# Point variants of a minibinder against a Herbaspirillum gamma-glutamylcyclotransferase family protein

Target sequence: MPKVFVYGSLKRGQSNAFMMEGAQFVAPARSVQCWRLVALPHYPALVREEGPCRITGEVWEVPETMMAELDRFEEVPVLYTRQEIEVELEGQEGRTADRLLMAHAYFMPTVLAAAGRELREGRWPA

Starting minibinder, 91 residues: MTLEELEERLLALARDGLEANVGAKEFWSPAGGLAKEAAAPHITRLARTEPGSDANRDAPNKIVMAYGILPKVRADYVVEYERRQRERAQQ

The predicted pose of the binder on its target:
Amino acid sequence: MPKVFVYGSLKRGQSNAFMMEGAQFVAPARSVQCWRLVALPHYPALVREEGPCRITGEVWEVPETMMAELDRFEEVPVLYTRQEIEVELEGQEGRTADRLLMAHAYFMPTVLAAAGRELREGRWPA
Amino acid sequence: MTLEELEERLLALARDGLEANVGAKEFWSPAGGLAKEAAAPHITRLARTEPGSDANRDAPNKIVMAYGILPKVRADYVVEYERRQRERAQQ
């Protein structure tokens, strides 16, 4: 079952959390790599660029059929594209290696993200 | 379509959807279609012009703004839809 790392409006308690109905929350998580995160009006975006810190988010298990729905919601491939990144689950015991996994994440093309304001602490909302 | 026209049409679509008891997920697809329609000329302009040119400079903002209307409209839709479902359950 696909895993998805969400860092924006799909997170629990955020405006579009209802889109995750039918998926299974796994844990809070952070990206292993430091990425650039920007704030746009009403939503954030990851950019495929090195950033100042790891990105704060959540990992969900998503039915294969929901992946297509999420891609439509994220307007793939115009607004976002999806790729797998390594993330570390938080709030769990054990070795670091036992908390690492690959999850799908949504990235915005750099040309679109240029309008955004950098979130230097890697967290949205700030 | 202008961003103002997009917002007007999204609000009308939301009103019609709530009247017809359309679920929040089902509202998303036609709402996304309107945003795509508003963004399309700017996507085309971005593809046809040199990066950094005057003609190209504003297209990214227009695209982002068109899609940025959706989260607000959807959030308001979900709140109102759920409120109406609670009222129906009490009748």

The target was a gamma-glutamylcyclotransferase family protein from Herbaspirillum, which the binder engaged through its second and third helices. From binder helix 2, Ala24 and Lys25 lay against target Phe18, Lys25 formed a salt bridge with target Glu69, and Trp28 covered target Arg72 and Phe73. Binder Ile43, Leu46, Pro60, Ile63 and Val64 met a hydrophobic surface made of target Leu40, Val78, Val111 and Leu112. Further along, helix 3 crossed the target loops carrying Glu75, Leu79, His42 and Ser15.

Every structure and every effect on binding described here came from computational prediction, and none was measured. Each variant was compared with the current lead, which at first was the starting design.

## Variant 1: Y67R

Binder Tyr67, on helix 3, rested against target Glu75 and Leu79. Its replacement by arginine ranked worse, and the starting design remained the current lead. The variant could not be placed confidently on the target, so its contacts were uncertain. In this background, a flexible cation may have been a poor substitute for the packing of a rigid ring.

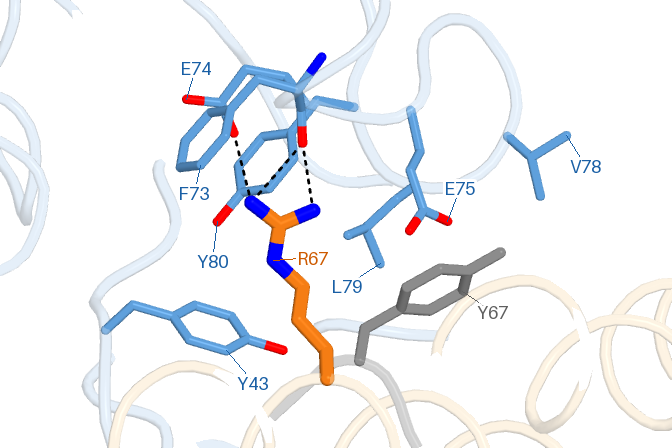
Y67R near target Tyr43, Glu74, Glu75 and Leu79, with the old side chain in gray, the new one in orange and target residues in blue. The close-ups each come from a single predicted structure, whose polar contacts are dashed; the discussion ignores those that don't recur across predictions.

## Variant 2: Y67T

The same tyrosine, beside target Glu75 and Leu79, was changed to threonine. This mutation was predicted to be deleterious and was dropped. No reliable binding geometry emerged. A short, branched side chain probably could not cover the surface that the ring had reached.

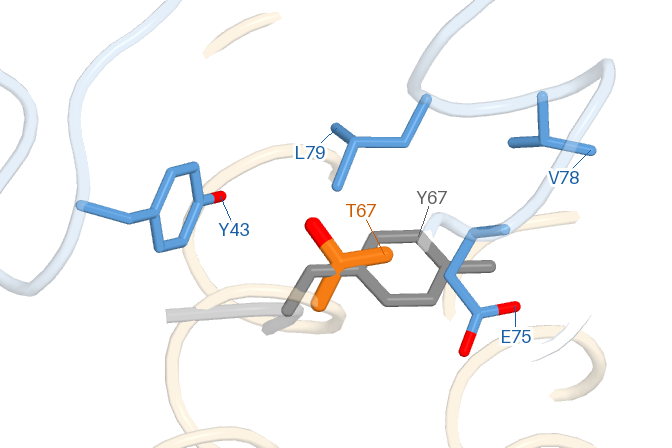
Y67T with target Tyr43, Glu75, Val78 and Leu79.

## Variant 3: Y67Q

Glutamine took the place of binder Tyr67, putting a neutral amide where the ring had met target Glu75 and Leu79. The calculation disfavored it, and tyrosine stayed. The pose was too uncertain to interpret, although reduced packing against the target loop was a plausible cause.

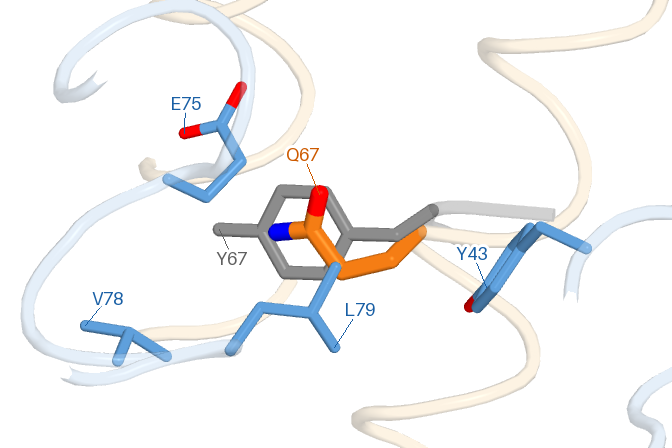
Y67Q beside target Tyr43, Glu75, Val78 and Leu79.

## Variant 4: G32Q

Binder Gly32, in helix 2, made only glancing contact with target Glu75. Glutamine at this position was expected to enhance affinity, and the variant became the current lead.

The new side chain hydrogen-bonded to the backbone of target Arg72 and Phe73 and to Glu75, while lying against Phe73 and Glu75. Backbone carbonyls near the end of a helix often lack partners, and the amide likely had the reach and geometry to satisfy them. Replacing glycine may also have steadied the binder's own helix.

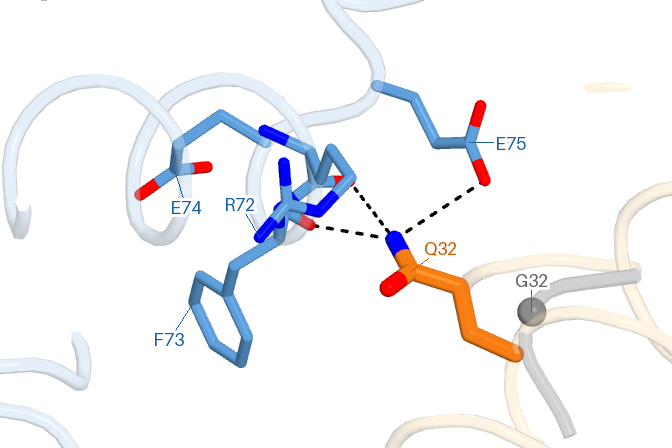
G32Q with target Arg72, Phe73, Glu74 and Glu75.

## Variant 5: R74T

In the current lead, binder Arg74 on helix 3 hydrogen-bonded to target Asn16 and leaned on Phe18. The threonine variant ranked far better and was carried forward, giving G32Q/R74T.

Thr74 kept the contact with target Phe18 but not the hydrogen bond, and binder Lys72 came into contact with target His42. These changes did not readily explain so large a gain. One possibility was that the long arginine cost more in crowding or desolvation than its hydrogen bond returned.

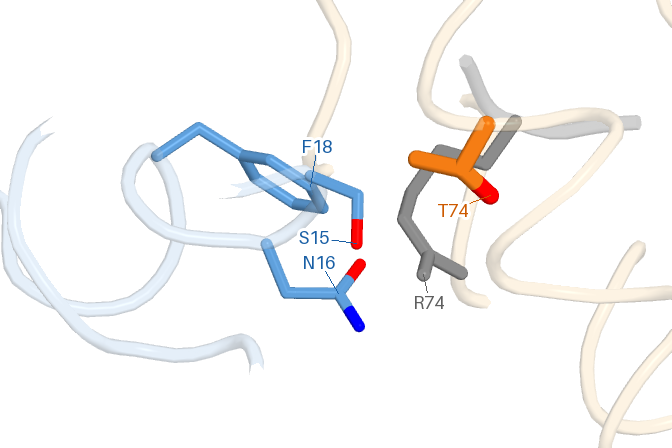
R74T with target Ser15, Asn16 and Phe18.

## Variant 6: P71M

Binder Pro71 sat within helix 3, touching target His42. Its mutation to methionine was favored by the calculation, making G32Q/P71M/R74T the current lead.

Met71 reached target Tyr43 as well as His42. Binder Tyr67 also gained contact with target Tyr43, while binder Val64 lost contact with target Met108. Methionine can mold itself to aromatic rings, and it restores the backbone NH that proline denies a helix. Better packing, a more regular helix or both could have been responsible.

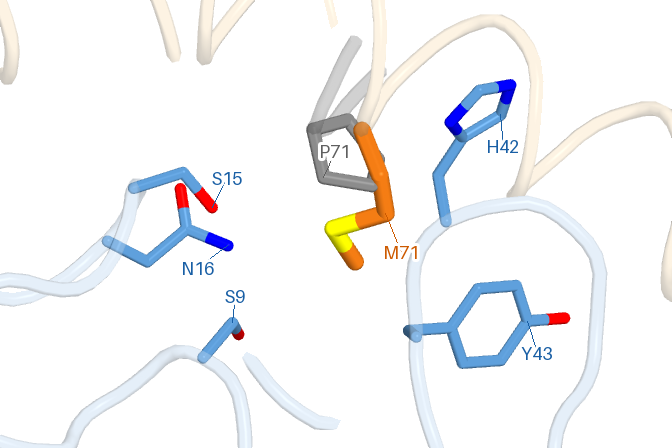
P71M with target Ser9, Ser15, Asn16, His42 and Tyr43.

## Variant 7: A24R

Binder Ala24, which lay against target Phe18 from helix 2, was changed to arginine. The mutation was predicted to be neutral and was not kept. Arg24 retained that contact and added a salt bridge to target Glu21, but binder Trp28 and Thr74 both lost touch with target Phe18. The new ion pair may have been offset by the lost packing.

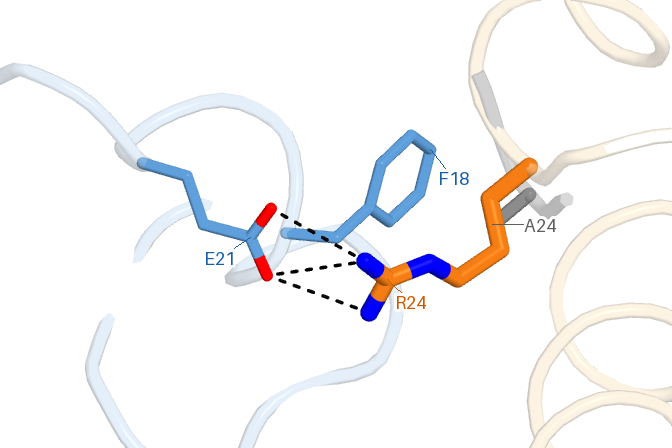
A24R with target Phe18 and Glu21.

## Variant 8: W28F

Binder Trp28, on helix 2, contacted target Phe18 and Phe73 in the current lead. With phenylalanine there, the design ranked about the same, so tryptophan was retained. The smaller ring reached the same target residues, suggesting that aromatic packing mattered more than the particular size or NH group of the indole.

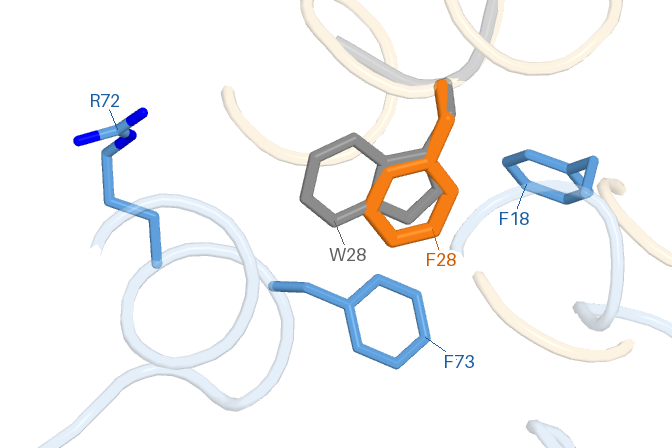
W28F with target Phe18, Arg72 and Phe73.

## Variant 9: Y67W

By this stage binder Tyr67 touched target Tyr43, Glu75 and Leu79 and hydrogen-bonded to Glu75. Substituting tryptophan was expected to leave affinity essentially unchanged, and the current lead stood.

Trp67 preserved the packing without the hydrogen bond. Target Glu75 gained contact and a salt bridge with binder Lys36, while losing its packing with binder Gln32. Another large ring apparently served equally well, perhaps because the polar changes balanced out.

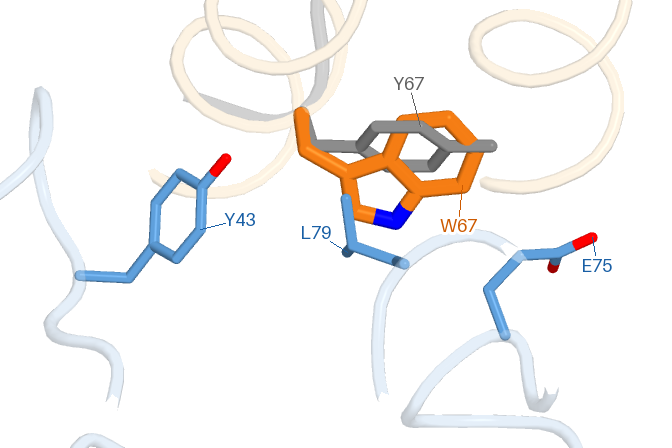
Y67W with target Tyr43, Glu75 and Leu79.

## Variant 10: I63V

Binder Ile63, on helix 3 against target Leu112, was shortened to valine. The calculation showed no clear preference, and isoleucine stayed. Val63 still met target Leu112, although binder Leu46 no longer reached target Val111. This hydrophobic patch seemed to tolerate a small loss of volume.

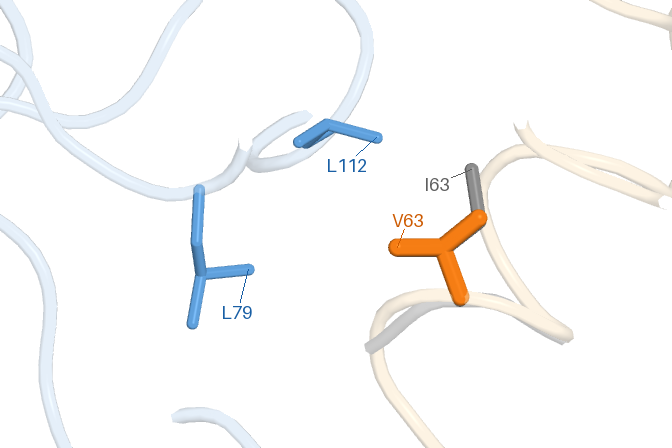
I63V with target Leu79 and Leu112.

## Variant 11: Q32R

Binder Gln32 hydrogen-bonded to the backbone of target Arg72 and Phe73, and it both touched and hydrogen-bonded to Glu75. Arginine in its place ranked worse and was set aside.

Arg32 formed a salt bridge with target Glu75, lay along Arg72 and kept the bond to that residue's backbone, but lost the bond to Phe73. Binder Met71 traded target His42 for Phe73, and binder Tyr67 lost target Tyr43. The added charge apparently did not make up for a poorer backbone match and disturbed packing nearby.

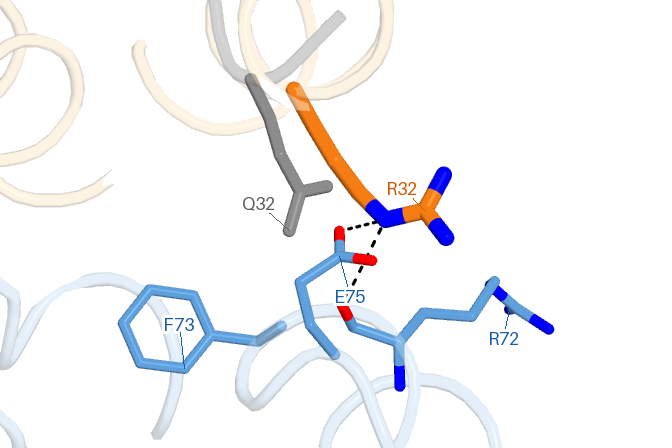
Q32R with target Arg72, Phe73 and Glu75.

## Variant 12: Q32M

Methionine, similar in size but nonpolar, replaced binder Gln32 and the amide that bonded to target Arg72, Phe73 and Glu75. The mutation was expected to reduce affinity sharply, and glutamine was kept.

Met32 touched only target Phe73 and made no hydrogen bonds. Binder Met71 and Tyr67 changed contacts as they had with Q32R, and binder Lys36 gained contact with target Glu75. The order of glutamine, then arginine, then methionine suggested that this position depended on well-placed hydrogen bonds more than on filling space.

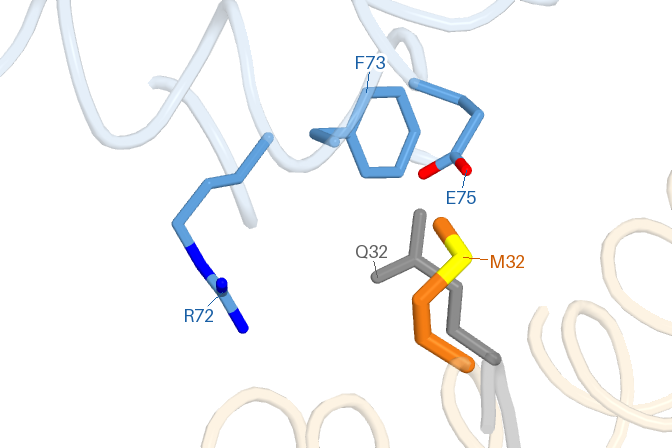
Q32M beside target Arg72, Phe73 and Glu75.

## Variant 13: Y67E

Binder Tyr67, in contact with target Tyr43 and Leu79 and hydrogen-bonded to Glu75, was mutated to glutamate. The variant was strongly disfavored by the calculation and was discarded. It gave no dependable pose. A likely cause was the loss of the ring combined with repulsion from target Glu74 and Glu75.

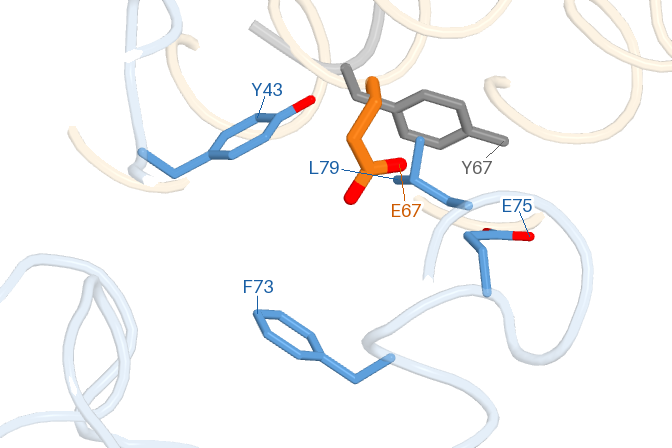
Y67E with target Tyr43, Phe73, Glu75 and Leu79.

## Variant 14: A24Q

Glutamine was introduced at binder Ala24, next to target Phe18. The variant ranked level with the current lead and was not adopted. Gln24 touched target Phe18 and nothing new. As with arginine, the position appeared to accept a longer side chain without profiting from it.

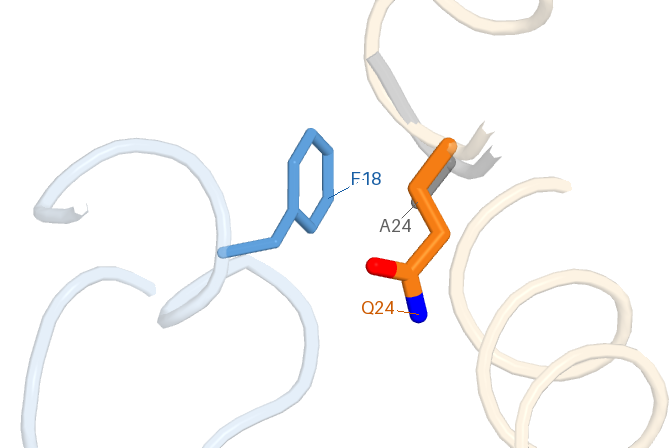
A24Q with target Phe18.

## Variant 15: K36H

Binder Lys36, on helix 2, only grazed target Glu75. Histidine there was predicted to be strongly deleterious, so lysine remained. The variant's placement was uncertain, and the slight original contact did not explain the size of the penalty. Lysine may have supplied longer-range attraction to the acidic patch, which a shorter, mostly uncharged histidine could not.

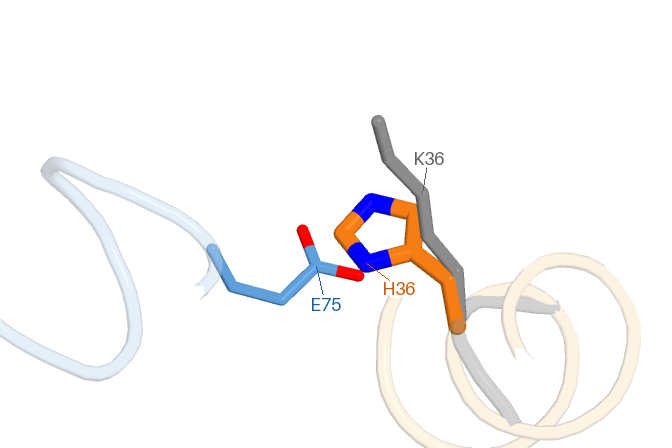
K36H, laid onto the earlier design's pose, with target Glu75.

## Variant 16: I63M

Binder Ile63, the neighbor of target Leu112, was exchanged for methionine. The predicted effect was neutral, and the current lead was unchanged. Met63 made the same contact, consistent with a site that accepted hydrophobic side chains of several shapes.

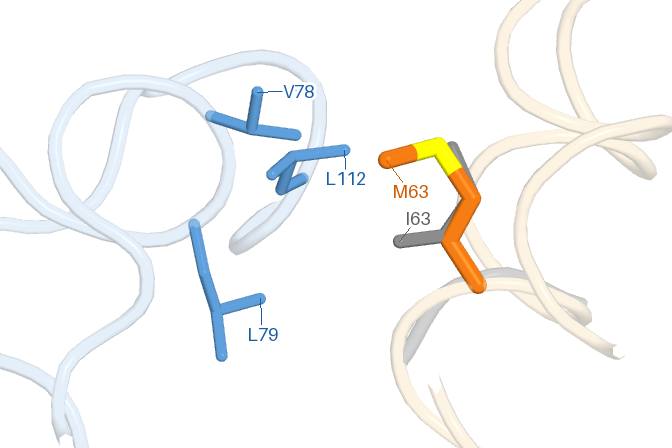
I63M with target Val78, Leu79 and Leu112.

## Variant 17: Y67R

Arginine was placed at binder position 67 in the G32Q/P71M/R74T background, where tyrosine touched target Tyr43, Glu75 and Leu79 and hydrogen-bonded to Glu75. The mutation was predicted to be beneficial and joined the current lead.

Arg67 kept contact with target Tyr43 and Leu79, hydrogen-bonded to the Phe73 backbone and formed salt bridges with Glu74 and Glu75. Binder Lys36 took over the packing against target Glu75 from binder Gln32. Arginine probably suited the site by combining a long surface for packing with a charge that complemented the glutamates.

The same mutation had ranked worse in the starting design. The intervening mutations may have seated the binder well enough for a flexible side chain to find these partners, but no variant isolated which of them mattered.

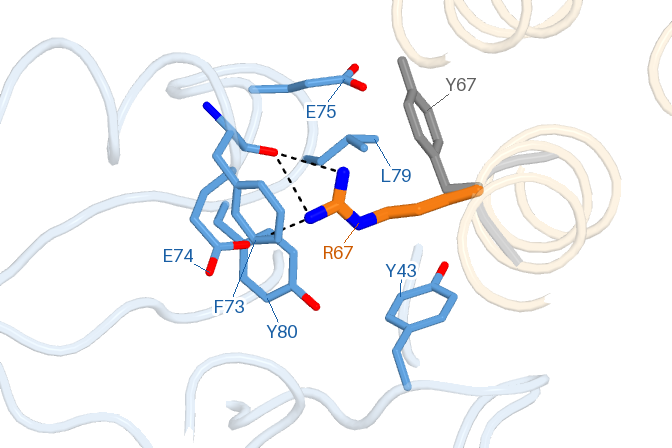
Y67R with target Tyr43, Phe73, Glu74, Glu75, Leu79 and Tyr80.

## Variant 18: I63V

With Arg67 in place, binder Ile63 still lay against target Leu112 and was again changed to valine. The variant ranked about the same and was not carried forward. As before, Val63 held the contact with target Leu112 while binder Leu46 lost target Val111, suggesting that this patch responded independently of the change at position 67.

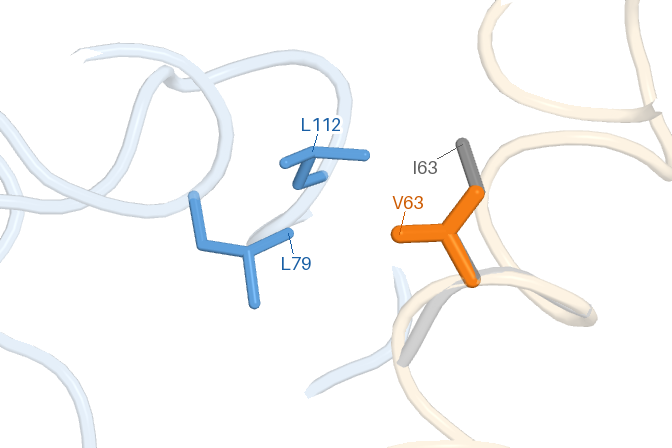
I63V beside target Leu79 and Leu112.

## G32Q/Y67R/P71M/R74T

The best design overall carried G32Q/Y67R/P71M/R74T. It ranked far better than the starting design, and its interface was predicted with confidence.

Final sequence: MTLEELEERLLALARDGLEANVGAKEFWSPAQGLAKEAAAPHITRLARTEPGSDANRDAPNKIVMARGILMKVTADYVVEYERRQRERAQQ

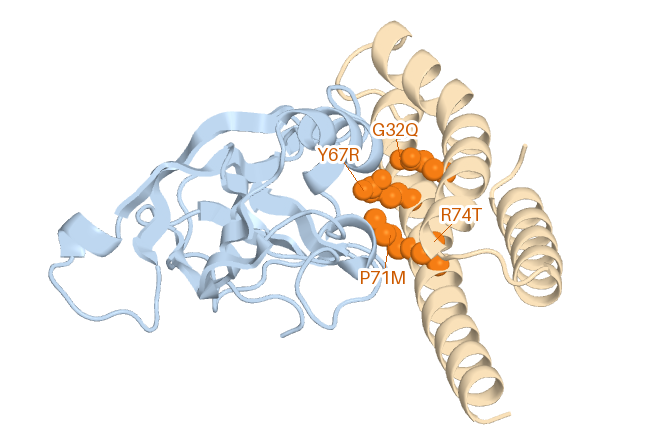
The whole final complex, with the target in pale blue, the binder in pale orange and the side chains that differ from the start as orange spheres.

## What the predictions favor against this target

The predictions were most selective around target Arg72 to Glu75, where available backbone groups adjoin acidic side chains. Facing this stretch, they favored glutamine at binder position 32 for hydrogen bonding, lysine over histidine at 36, and arginine at 67. That arginine was favored only with Gln32, Met71 and Thr74 already present, a background in which tyrosine and tryptophan ranked alike as the next best choices.

Along binder helix 3, the calculation preferred methionine to proline at 71, against target His42 and Tyr43, and strongly preferred compact threonine to arginine at 74, beside target Phe18. Binder Ala24, Lys25, Trp28 and Val78 also surrounded that phenylalanine, with Lys25 paired to target Glu69. Either aromatic residue tried at 28 sufficed, and longer side chains at 24 added nothing. Binder Ile43, Leu46, Pro60, Ile63 and Val64 covered the target's hydrophobic surface. Of these only position 63 was varied, and it accepted valine or methionine.

The predictions argue against a nonpolar side chain or arginine at binder position 32, histidine at 36 and an acid at 67, where threonine and glutamine also ranked worse in the starting background. An added salt bridge was no guarantee of a better rank: it accompanied a predicted gain at 67, where the surrounding packing largely survived, but not at 24 or 32, where neighboring residues lost contacts with the target's aromatic rings.